# Reshaping a minibinder for a Bacteroides fragilis LanC-like protein

The binder covers a mostly helical surface near the N-terminus of its target, the lanthionine synthetase C-like protein of Bacteroides fragilis. Aromatic and aliphatic side chains lie there among polar and charged ones. Every structure and binding verdict here comes from computation, not experiment.

Target sequence: MDNSFYLEDAEIIKQLFLKSPHLQSNSLYKGKMGIVLFLYEFANLTQNDAFKRFASFLLDLLWEDIEMDSPINLALGLSGIGVGIELLSQRKFIDCNNTSELCFELNNQIMTQNIYRLTDYTFETGLSGIIYYVLIHIKNNRHHSFDKVFLSEIFEKCIQIDQAKLNEISKFYISYYLDYFKGEKNNNLNPQLSHFINKKSVKNLKSMDDMGLYEGIVGYLYLKYFL

The starting binder, an 81-residue miniprotein and the first lead: MRRRRGGMSREEILELPLEVFMPNIRQVARSEEAEEKLRIYLSAYEDARAEAVEEGDEESASFYEELVEAVRSALAELEAR

Predicted complex (target, then binder):
């Protein structure tokens, strides 16, 4: 059966097109970045260039509106924007082979944050999500802008954390970083859009007001058409 | 004549919902069980148009009217074969 037929979702897709330009958030989980990534993938799935043109329009709005004083976490902040940029490049949705230049200012802002004061170690809003972006960016860019002092600060923080108290995802990325920094593990992290979707929440979509990838319309559509 | 690179005009954004659905209607019309699917969609779009009219939502009413007309046209072509 062809999974590119979306006529039954006309109202949901109409709402996505009408409301997304007015979203305040540019974030991966709840804002424009997750929506852009979905739209580029949906354009490929459906072979309908209108989705790609809309994705490009939203991406232009995102570029104009990025706030460098935003949080640095994955779900709502600059690390998520960074992962989005890496996915856009990896999937060839943008003509950019050198994400180090595109992410330069974003990386500098991440490096000014006080890693030692972080008390949230979760993937979505804490240290392990930041680590996730850092590792993906380093893997993709031999000449990245993350300096050795910052990378050592993350390492020192990771050593201080009691891993017995971490959830499984947090433990995985903190351990991964420790082993990578010591030269004991190769860096082969590969981001996938499905990693950023709360599948339980999007199966039971409760309103049309959340456009986003994590718990909203875009996550619902992604689950329905790709998973 | 209007020309731009890498972006869309405001008018083009407002027309996007129709641009994404019209080709998909034609794709469904070429698929298995096309008539059955299109009749289901026709009923749903007619209901949505009626709701939009009742709410005074002229843009949604116009959007669903266009979809209704497209589905009816596709059904008429299938029945002619």
């Amino acid at each position: 059966m062809d999974n590119s037929f979306y006529l039954e979702d006309a109202e949901i897709i109409k709402q996505l097109f009408l409301k997304s330009p007015h979203l305040q958030s540019n974030s991966l989980y709840k804002g424009k970045m997750g929506i852009v990534l979905f739209l580029y993938e949906f354009a490929n799935l459906t072979q309908n260039d209108a989705f790609k043109r809309f994705a490009s329009f939203l991406l232009d709005l995102l570029w104009e509106d990025i706030e460098m004083d935003s949080p640095i976490n994955l779900a709502l902040g600059l690390s998520g924007i960074g992962v989005g940029i890496e996915l856009l490049s990896q999937r060839k949705f943008i003509d950019c082979n050198n994400t180090s230049e595109l992410c330069f200012e974003l990386n500098n802002q991440i490096m000014t944050q006080n890693i030692y004061r972080l008390t949230d170690y979760t993937f979505e809003t804490g240290l392990s999500g930041i680590i996730y972006y850092v590792l993906i960016h380093i893997k993709n860019n031999r000449h990245h802008s993350f300096d050795k002092v910052f990378l050592s600060e993350i390492f020192e923080k990771c050593i201080q954390i009691d891993q017995a108290k971490l959830n499984e995802i947090s433990k995985f990325y903190i351990s991964y970083y420790l082993d990578y920094f010591k030269g004991e593990k190769n860096n082969n992290l590969n981001p996938q859009l499905s990693h950023f979707i709360n599948k339980k929440s999007v199966k039971n979509l409760k309103s049309m007001d959340d456009m986003g990838l994590y718990e909203g319309i875009v996550g619902y559509l992604y689950l329905k058409y790709f998973l | 004549m209007r020309r731009r690179r890498g972006g869309m005009s405001r008018e083009e954004i407002l027309e996007l919902p129709l641009e994404v659905f019209m080709p998909n209607i034609r794709q469904v019309a070429r698929s298995e069980e096309a008539e059955e699917k299109l009749r289901i969609y026709l009923s749903a779009y007619e209901d949505a148009r009626a709701e939009a009219v009742e709410e005074g939502d002229e843009e949604s009413a116009s959007f669903y009217e266009e979809l209704v007309e497209a589905v009816r046209s596709a059904l008429a072509e299938l029945e002619a074969r």

Swaps are always in the binder, and each variant is built on and compared with the current lead.

## V20->R and N24->I

What is the net effect of V20->R and N24->I on binding?

Prediction: A large loss, with no reliable pose. In the lead's first helix, V20 rests against target F17 and F51, while N24 hydrogen-bonds to the target backbone at S4 and Y6. Arginine probably suits the aromatic patch poorly, and isoleucine's side chain cannot hydrogen-bond.

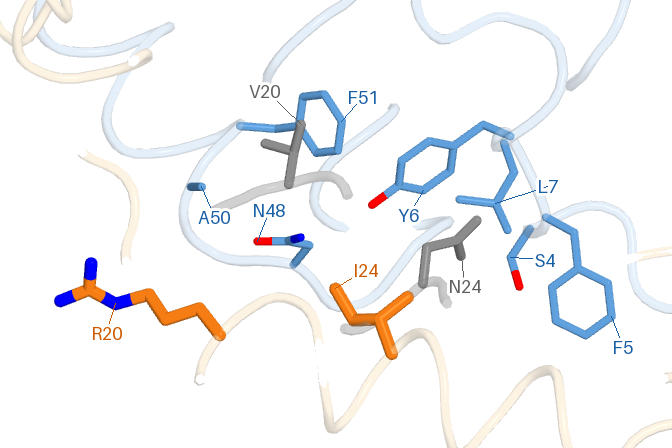
V20->R and N24->I overlaid on the lead's pose near target Y6 and F51, with old side chains gray, new ones orange and target residues blue. The close-ups each come from a single predicted structure, whose polar contacts are dashed; the description keeps to bonds found in a majority of the models.

## V20->A and A80->G

Is the V20->A, A80->G variant likely to gain or lose affinity?

Prediction: Likely neither, so the lead stays. A20 still reaches target F17 and F51 and keeps its backbone hydrogen bonds to target Y6 and N48, suggesting that a methyl group suffices. Position 80, in the third helix, makes no lasting contact.

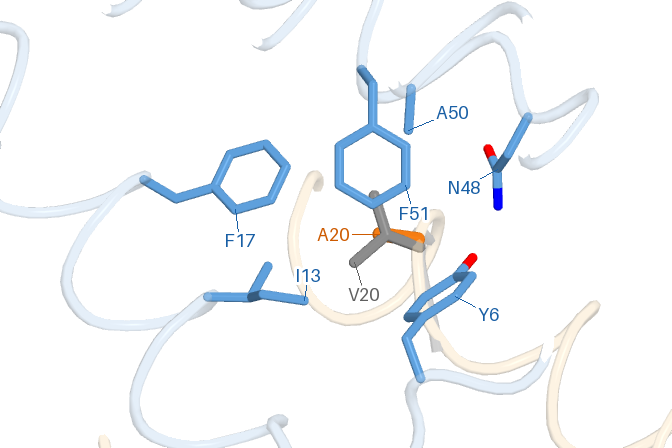
V20->A beside target F17, N48 and F51.

## S60->F and F63->Y

Would S60->F with F63->Y hurt the binder's grip?

Prediction: Yes, severely, and no dependable pose emerges. Both third-helix residues meet target K14 in the lead, S60 by hydrogen bonding and F63 by packing. The added bulk may crowd that lysine.

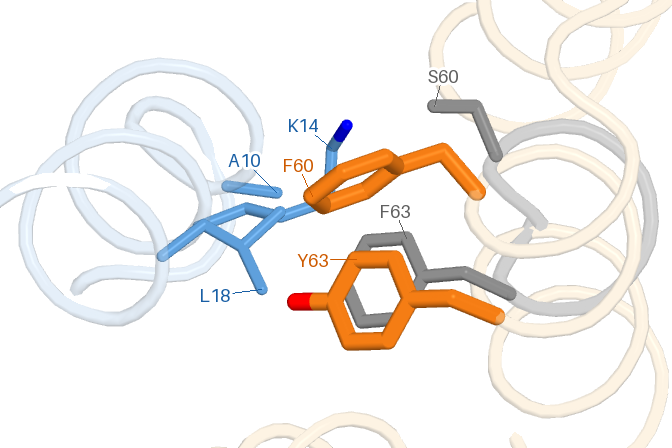
S60->F and F63->Y overlaid on the lead's pose near target K14 and L18.

## P23->N and S43->K

Does binding survive P23->N and S43->K intact?

Prediction: Yes, and it improves, making this the current lead. P23 only grazes target N48, whereas N23 packs against it and forms a hydrogen bond. Removing proline may also relax the first helix. The pose shifts: binder V20 gains target F5 but loses its bond to target Y6. Position 43, in the second helix, stays off the interface, so N23 is the likelier cause, though it is not tested alone.

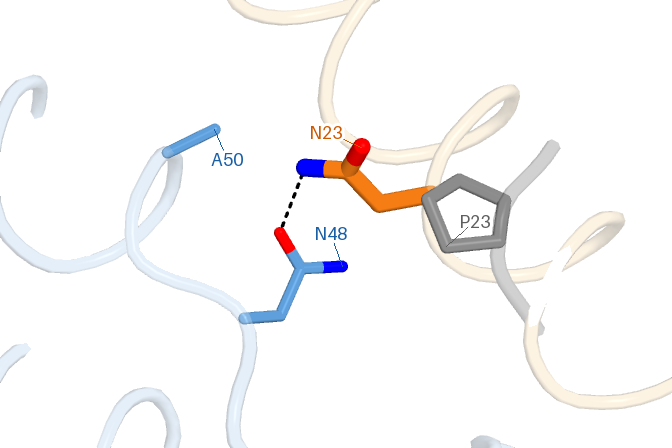
P23->N beside target N48 and A50.

## E19->Y and N23->L

How does binding change overall with E19->Y and N23->L?

Prediction: It falls sharply. Y19 still touches target A50 but loses glutamate's salt bridge to target R53. L23 touches target N48 without the hydrogen bond. Either lost polar contact could be responsible.

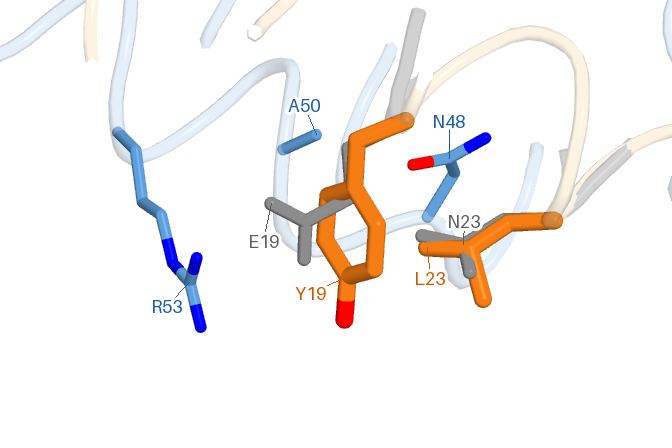
E19->Y and N23->L beside target N48, A50 and R53.

## R2->S, V20->T and Y41->R

Should R2->S, V20->T and Y41->R raise or lower affinity?

Prediction: Lower it greatly, leaving the pose uncertain. Threonine matches valine's size but brings a hydroxyl to target F5, F17 and F51, which may be costly. Arginine replaces a second-helix tyrosine that lies against target L7 and bonds to the target F5 backbone. Binder R2 has no lasting contact to lose.

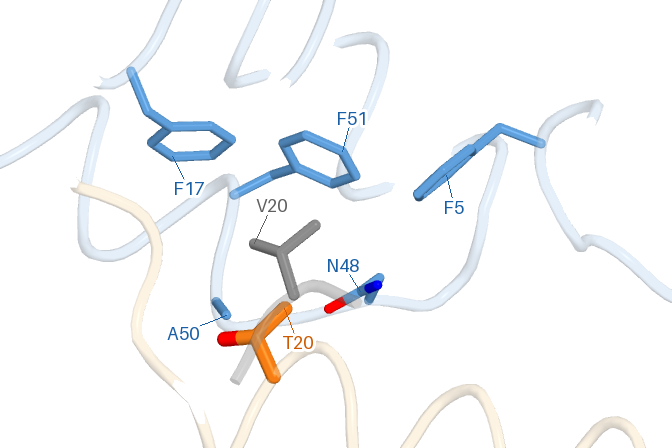
V20->T overlaid on the lead's pose among target F5, F17 and F51.

## I13->R, E32->R and Y45->W

Do I13->R, E32->R and Y45->W loosen the binder's hold?

Prediction: Yes, drastically, with no convincing placement. In the lead, I13 contacts target F57, Y45 contacts target L7, and loop residue E32 is off the interface. Charge at the first hydrophobic contact or bulk at the second could explain the loss.

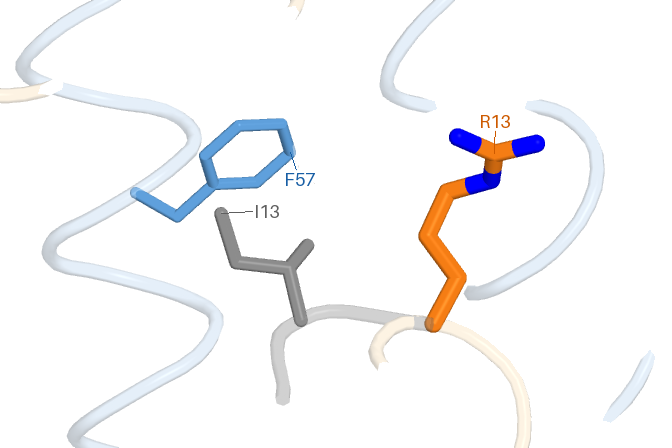
I13->R overlaid on the lead's pose near target F57.

## P17->K and Y41->F

Does binding withstand P17->K and Y41->F?

Prediction: No, it weakens greatly and the binder docks elsewhere. Position 17 leaves target F17, and its lysine forms a salt bridge with target E153. Position 41 leaves target F5 and L7 for E156 and I159. A long, charged side chain plausibly fits the original aromatic contact badly.

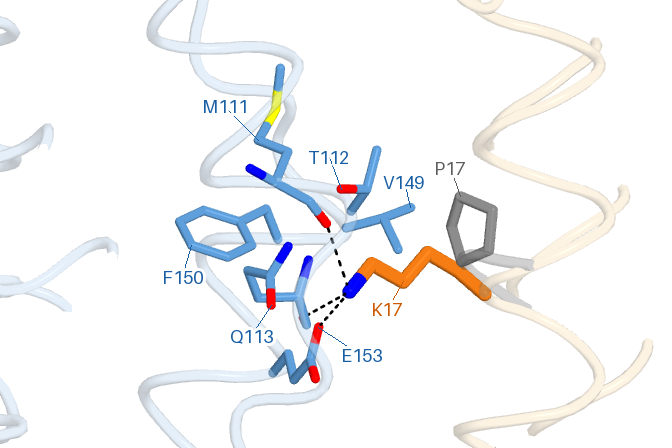
P17->K near target M111, Q113 and E153, with the old binder overlaid on the variant's pose.

## R5->K and F21->W

What do R5->K and F21->W do to binding on balance?

Prediction: A large loss, without a trustworthy pose. Binder F21 nestles among target F5, A10, I13 and K14, a space perhaps too tight for tryptophan. Binder R5 merely brushes target D60, and lysine preserves its charge.

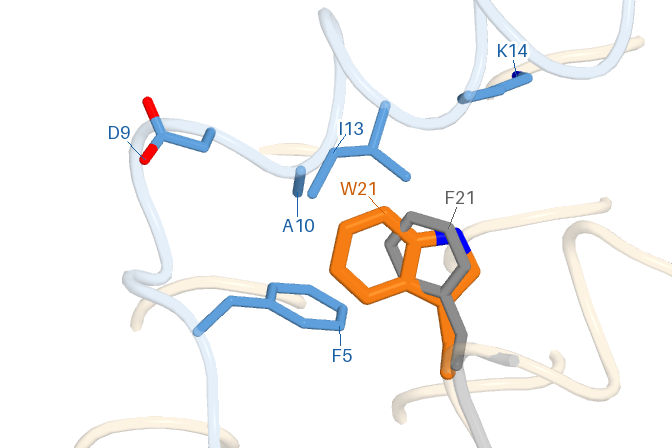
F21->W among target F5, A10, I13 and K14.

## M8->L and K37->D

Is affinity likely to rise or fall with M8->L and K37->D?

Prediction: Likely to fall steeply, with the pose unresolved. Second-helix K37 forms a salt bridge with target D2, so aspartate could turn attraction into repulsion. Branched leucine may also fit less well where flexible loop residue M8 meets target R53.

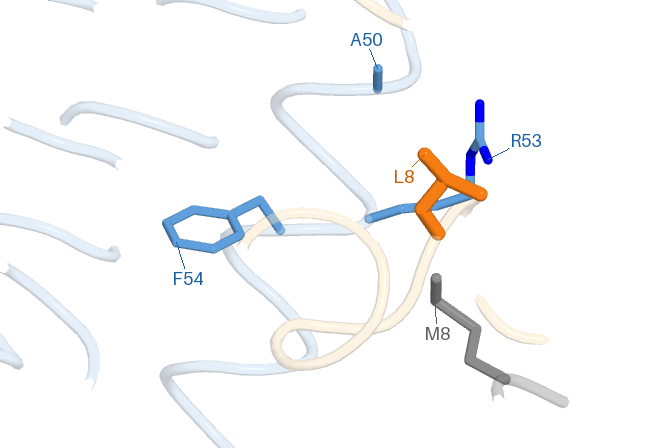
M8->L overlaid on the lead's pose near target R53 and F54.

## F21->R and Y45->K

Would F21->R and Y45->K weaken the grip?

Prediction: Yes, greatly, and no pose is credible. Both swaps trade rings for positive charges, one beside target A10, I13 and K14, the other at target L7. These largely hydrophobic surroundings probably offer little compensation for burying charge.

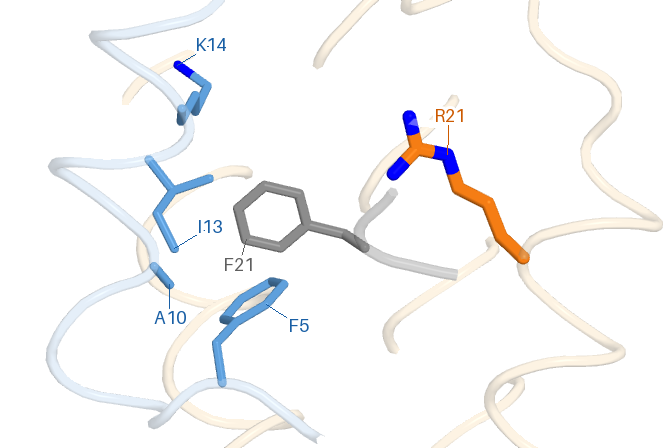
F21->R overlaid on the lead's pose among target F5, A10, I13 and K14.

## V20->A, A34->P and S60->A

Does binding come through V20->A, A34->P and S60->A intact?

Prediction: Yes, and it improves, so all three swaps carry forward. A20 keeps target F17, F51 and its backbone bond to N48, but lets go of F5 and A50. A60 gives up the hydrogen bond to target K14, and second-helix position 34 remains off the interface. These contacts do not explain the gain.

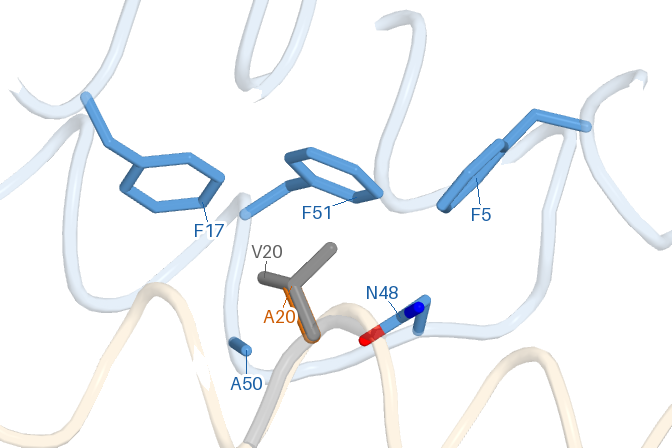
V20->A near target F5, F17, N48 and F51.

## E19->K and Y41->L

What is the net result of E19->K and Y41->L?

Prediction: No real change in binding, and the lead stays. K19 loses the salt bridge to target R53. L41 loses the hydrogen bond to the target F5 backbone but still packs against target L7. Both polar contacts therefore seem dispensable here, which points toward N23->L in the earlier pairing with E19->Y.

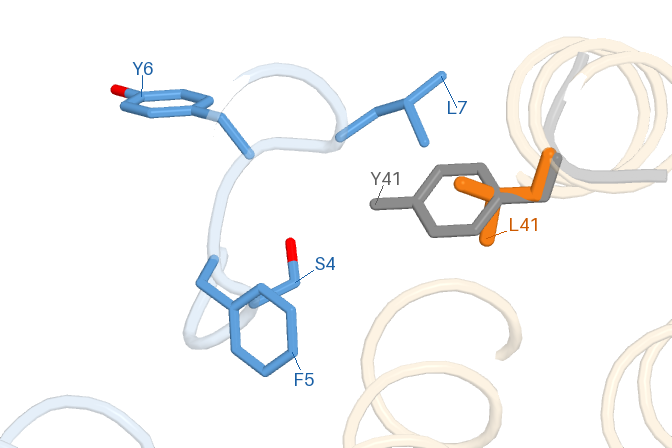
Y41->L beside target F5 and L7.

## P17->A and E66->R

Are P17->A and E66->R likely to add or cost affinity?

Prediction: Likely to add it, and this becomes the current lead. A17 keeps proline's contact with target F17, and binder I13 newly reaches target P21. Alanine may steady the helix, but R66 could contribute despite making no lasting contact.

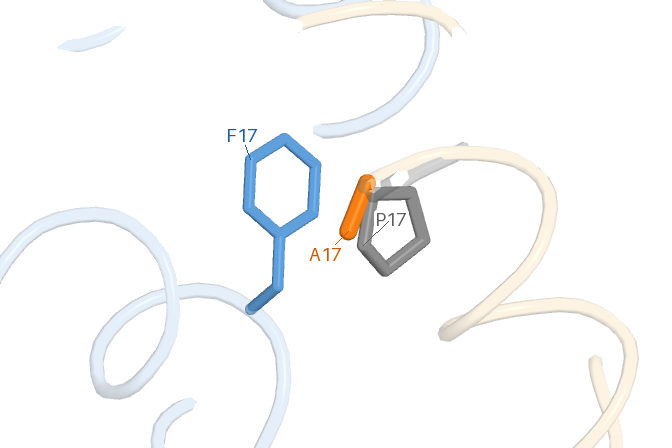
P17->A beside target F17.

## E19->K, A20->Q and N23->E

Would E19->K, A20->Q and N23->E hurt the binder's hold?

Prediction: Yes, badly. K19, tolerated earlier, now sits close to the like-charged target R53. Q20 loses target F17 while touching F5, N48, A50 and F51, and E23 loses the hydrogen bond to target N48. All three may contribute, and new contacts from binder Q27 to target S4 do not compensate.

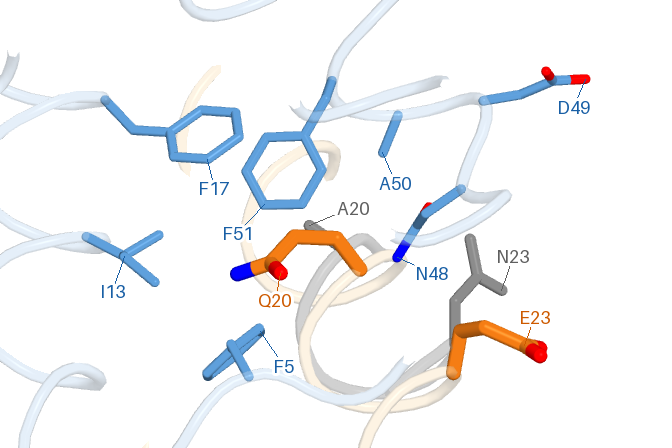
A20->Q and N23->E near target F17, N48 and F51.

## A17->K and A20->L

Does binding survive A17->K and A20->L?

Prediction: No, it drops heavily and the binder relocates. Both positions abandon target F17, with K17 again pairing with target E153 and L20 meeting target N114 and Y116. The repeated move implicates lysine at 17, though leucine may also be too large.

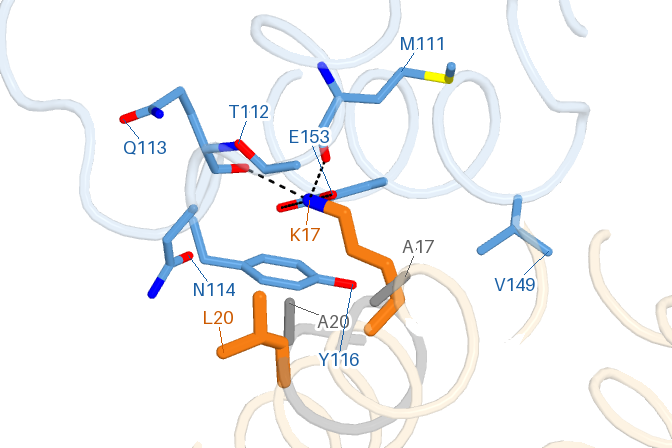
A17->K and A20->L near target N114, Y116 and E153, with the old binder overlaid on the variant's pose.

## The final design

The best design carries P17->A, V20->A, P23->N, A34->P, S43->K, S60->A and E66->R. It is predicted to bind far better than the start, with a confidently modelled interface.

Final sequence: MRRRRGGMSREEILELALEAFMNNIRQVARSEEPEEKLRIYLKAYEDARAEAVEEGDEEAASFYERLVEAVRSALAELEAR

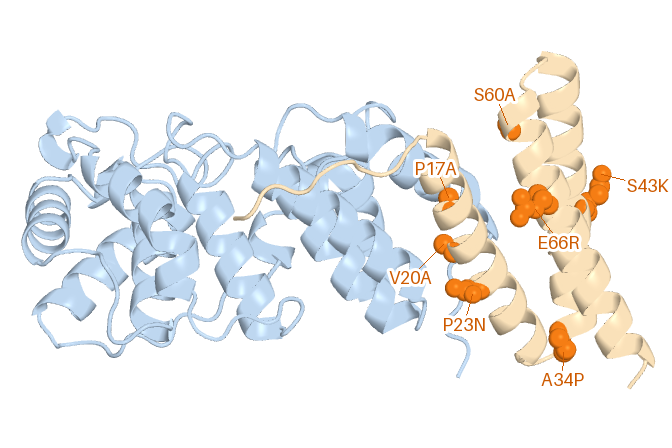
The final complex, with the target pale blue, the binder pale orange and side chains that differ from the start as orange spheres.

## What does this target want?

Because the swaps come in groups, these preferences are inferences. The predictions favor a first helix with small, nonpolar residues at 17 and 20 against target F17 and F51. They favor phenylalanine at 21 beside target A10 and I13, isoleucine at 13 against target F57, and asparagines at 23 and 24 for hydrogen bonds to target N48 and the F5 backbone.

Elsewhere, they favor tyrosine or leucine at 41 and tyrosine at 45 over target L7, lysine at 37 opposite target D2, and a small residue at 60 near target K14. The salt bridge from binder E19 appears optional. They disfavor positive charge at the hydrophobic contacts, larger or polar side chains at 20, tryptophan at 21 or 45, and aspartate at 37.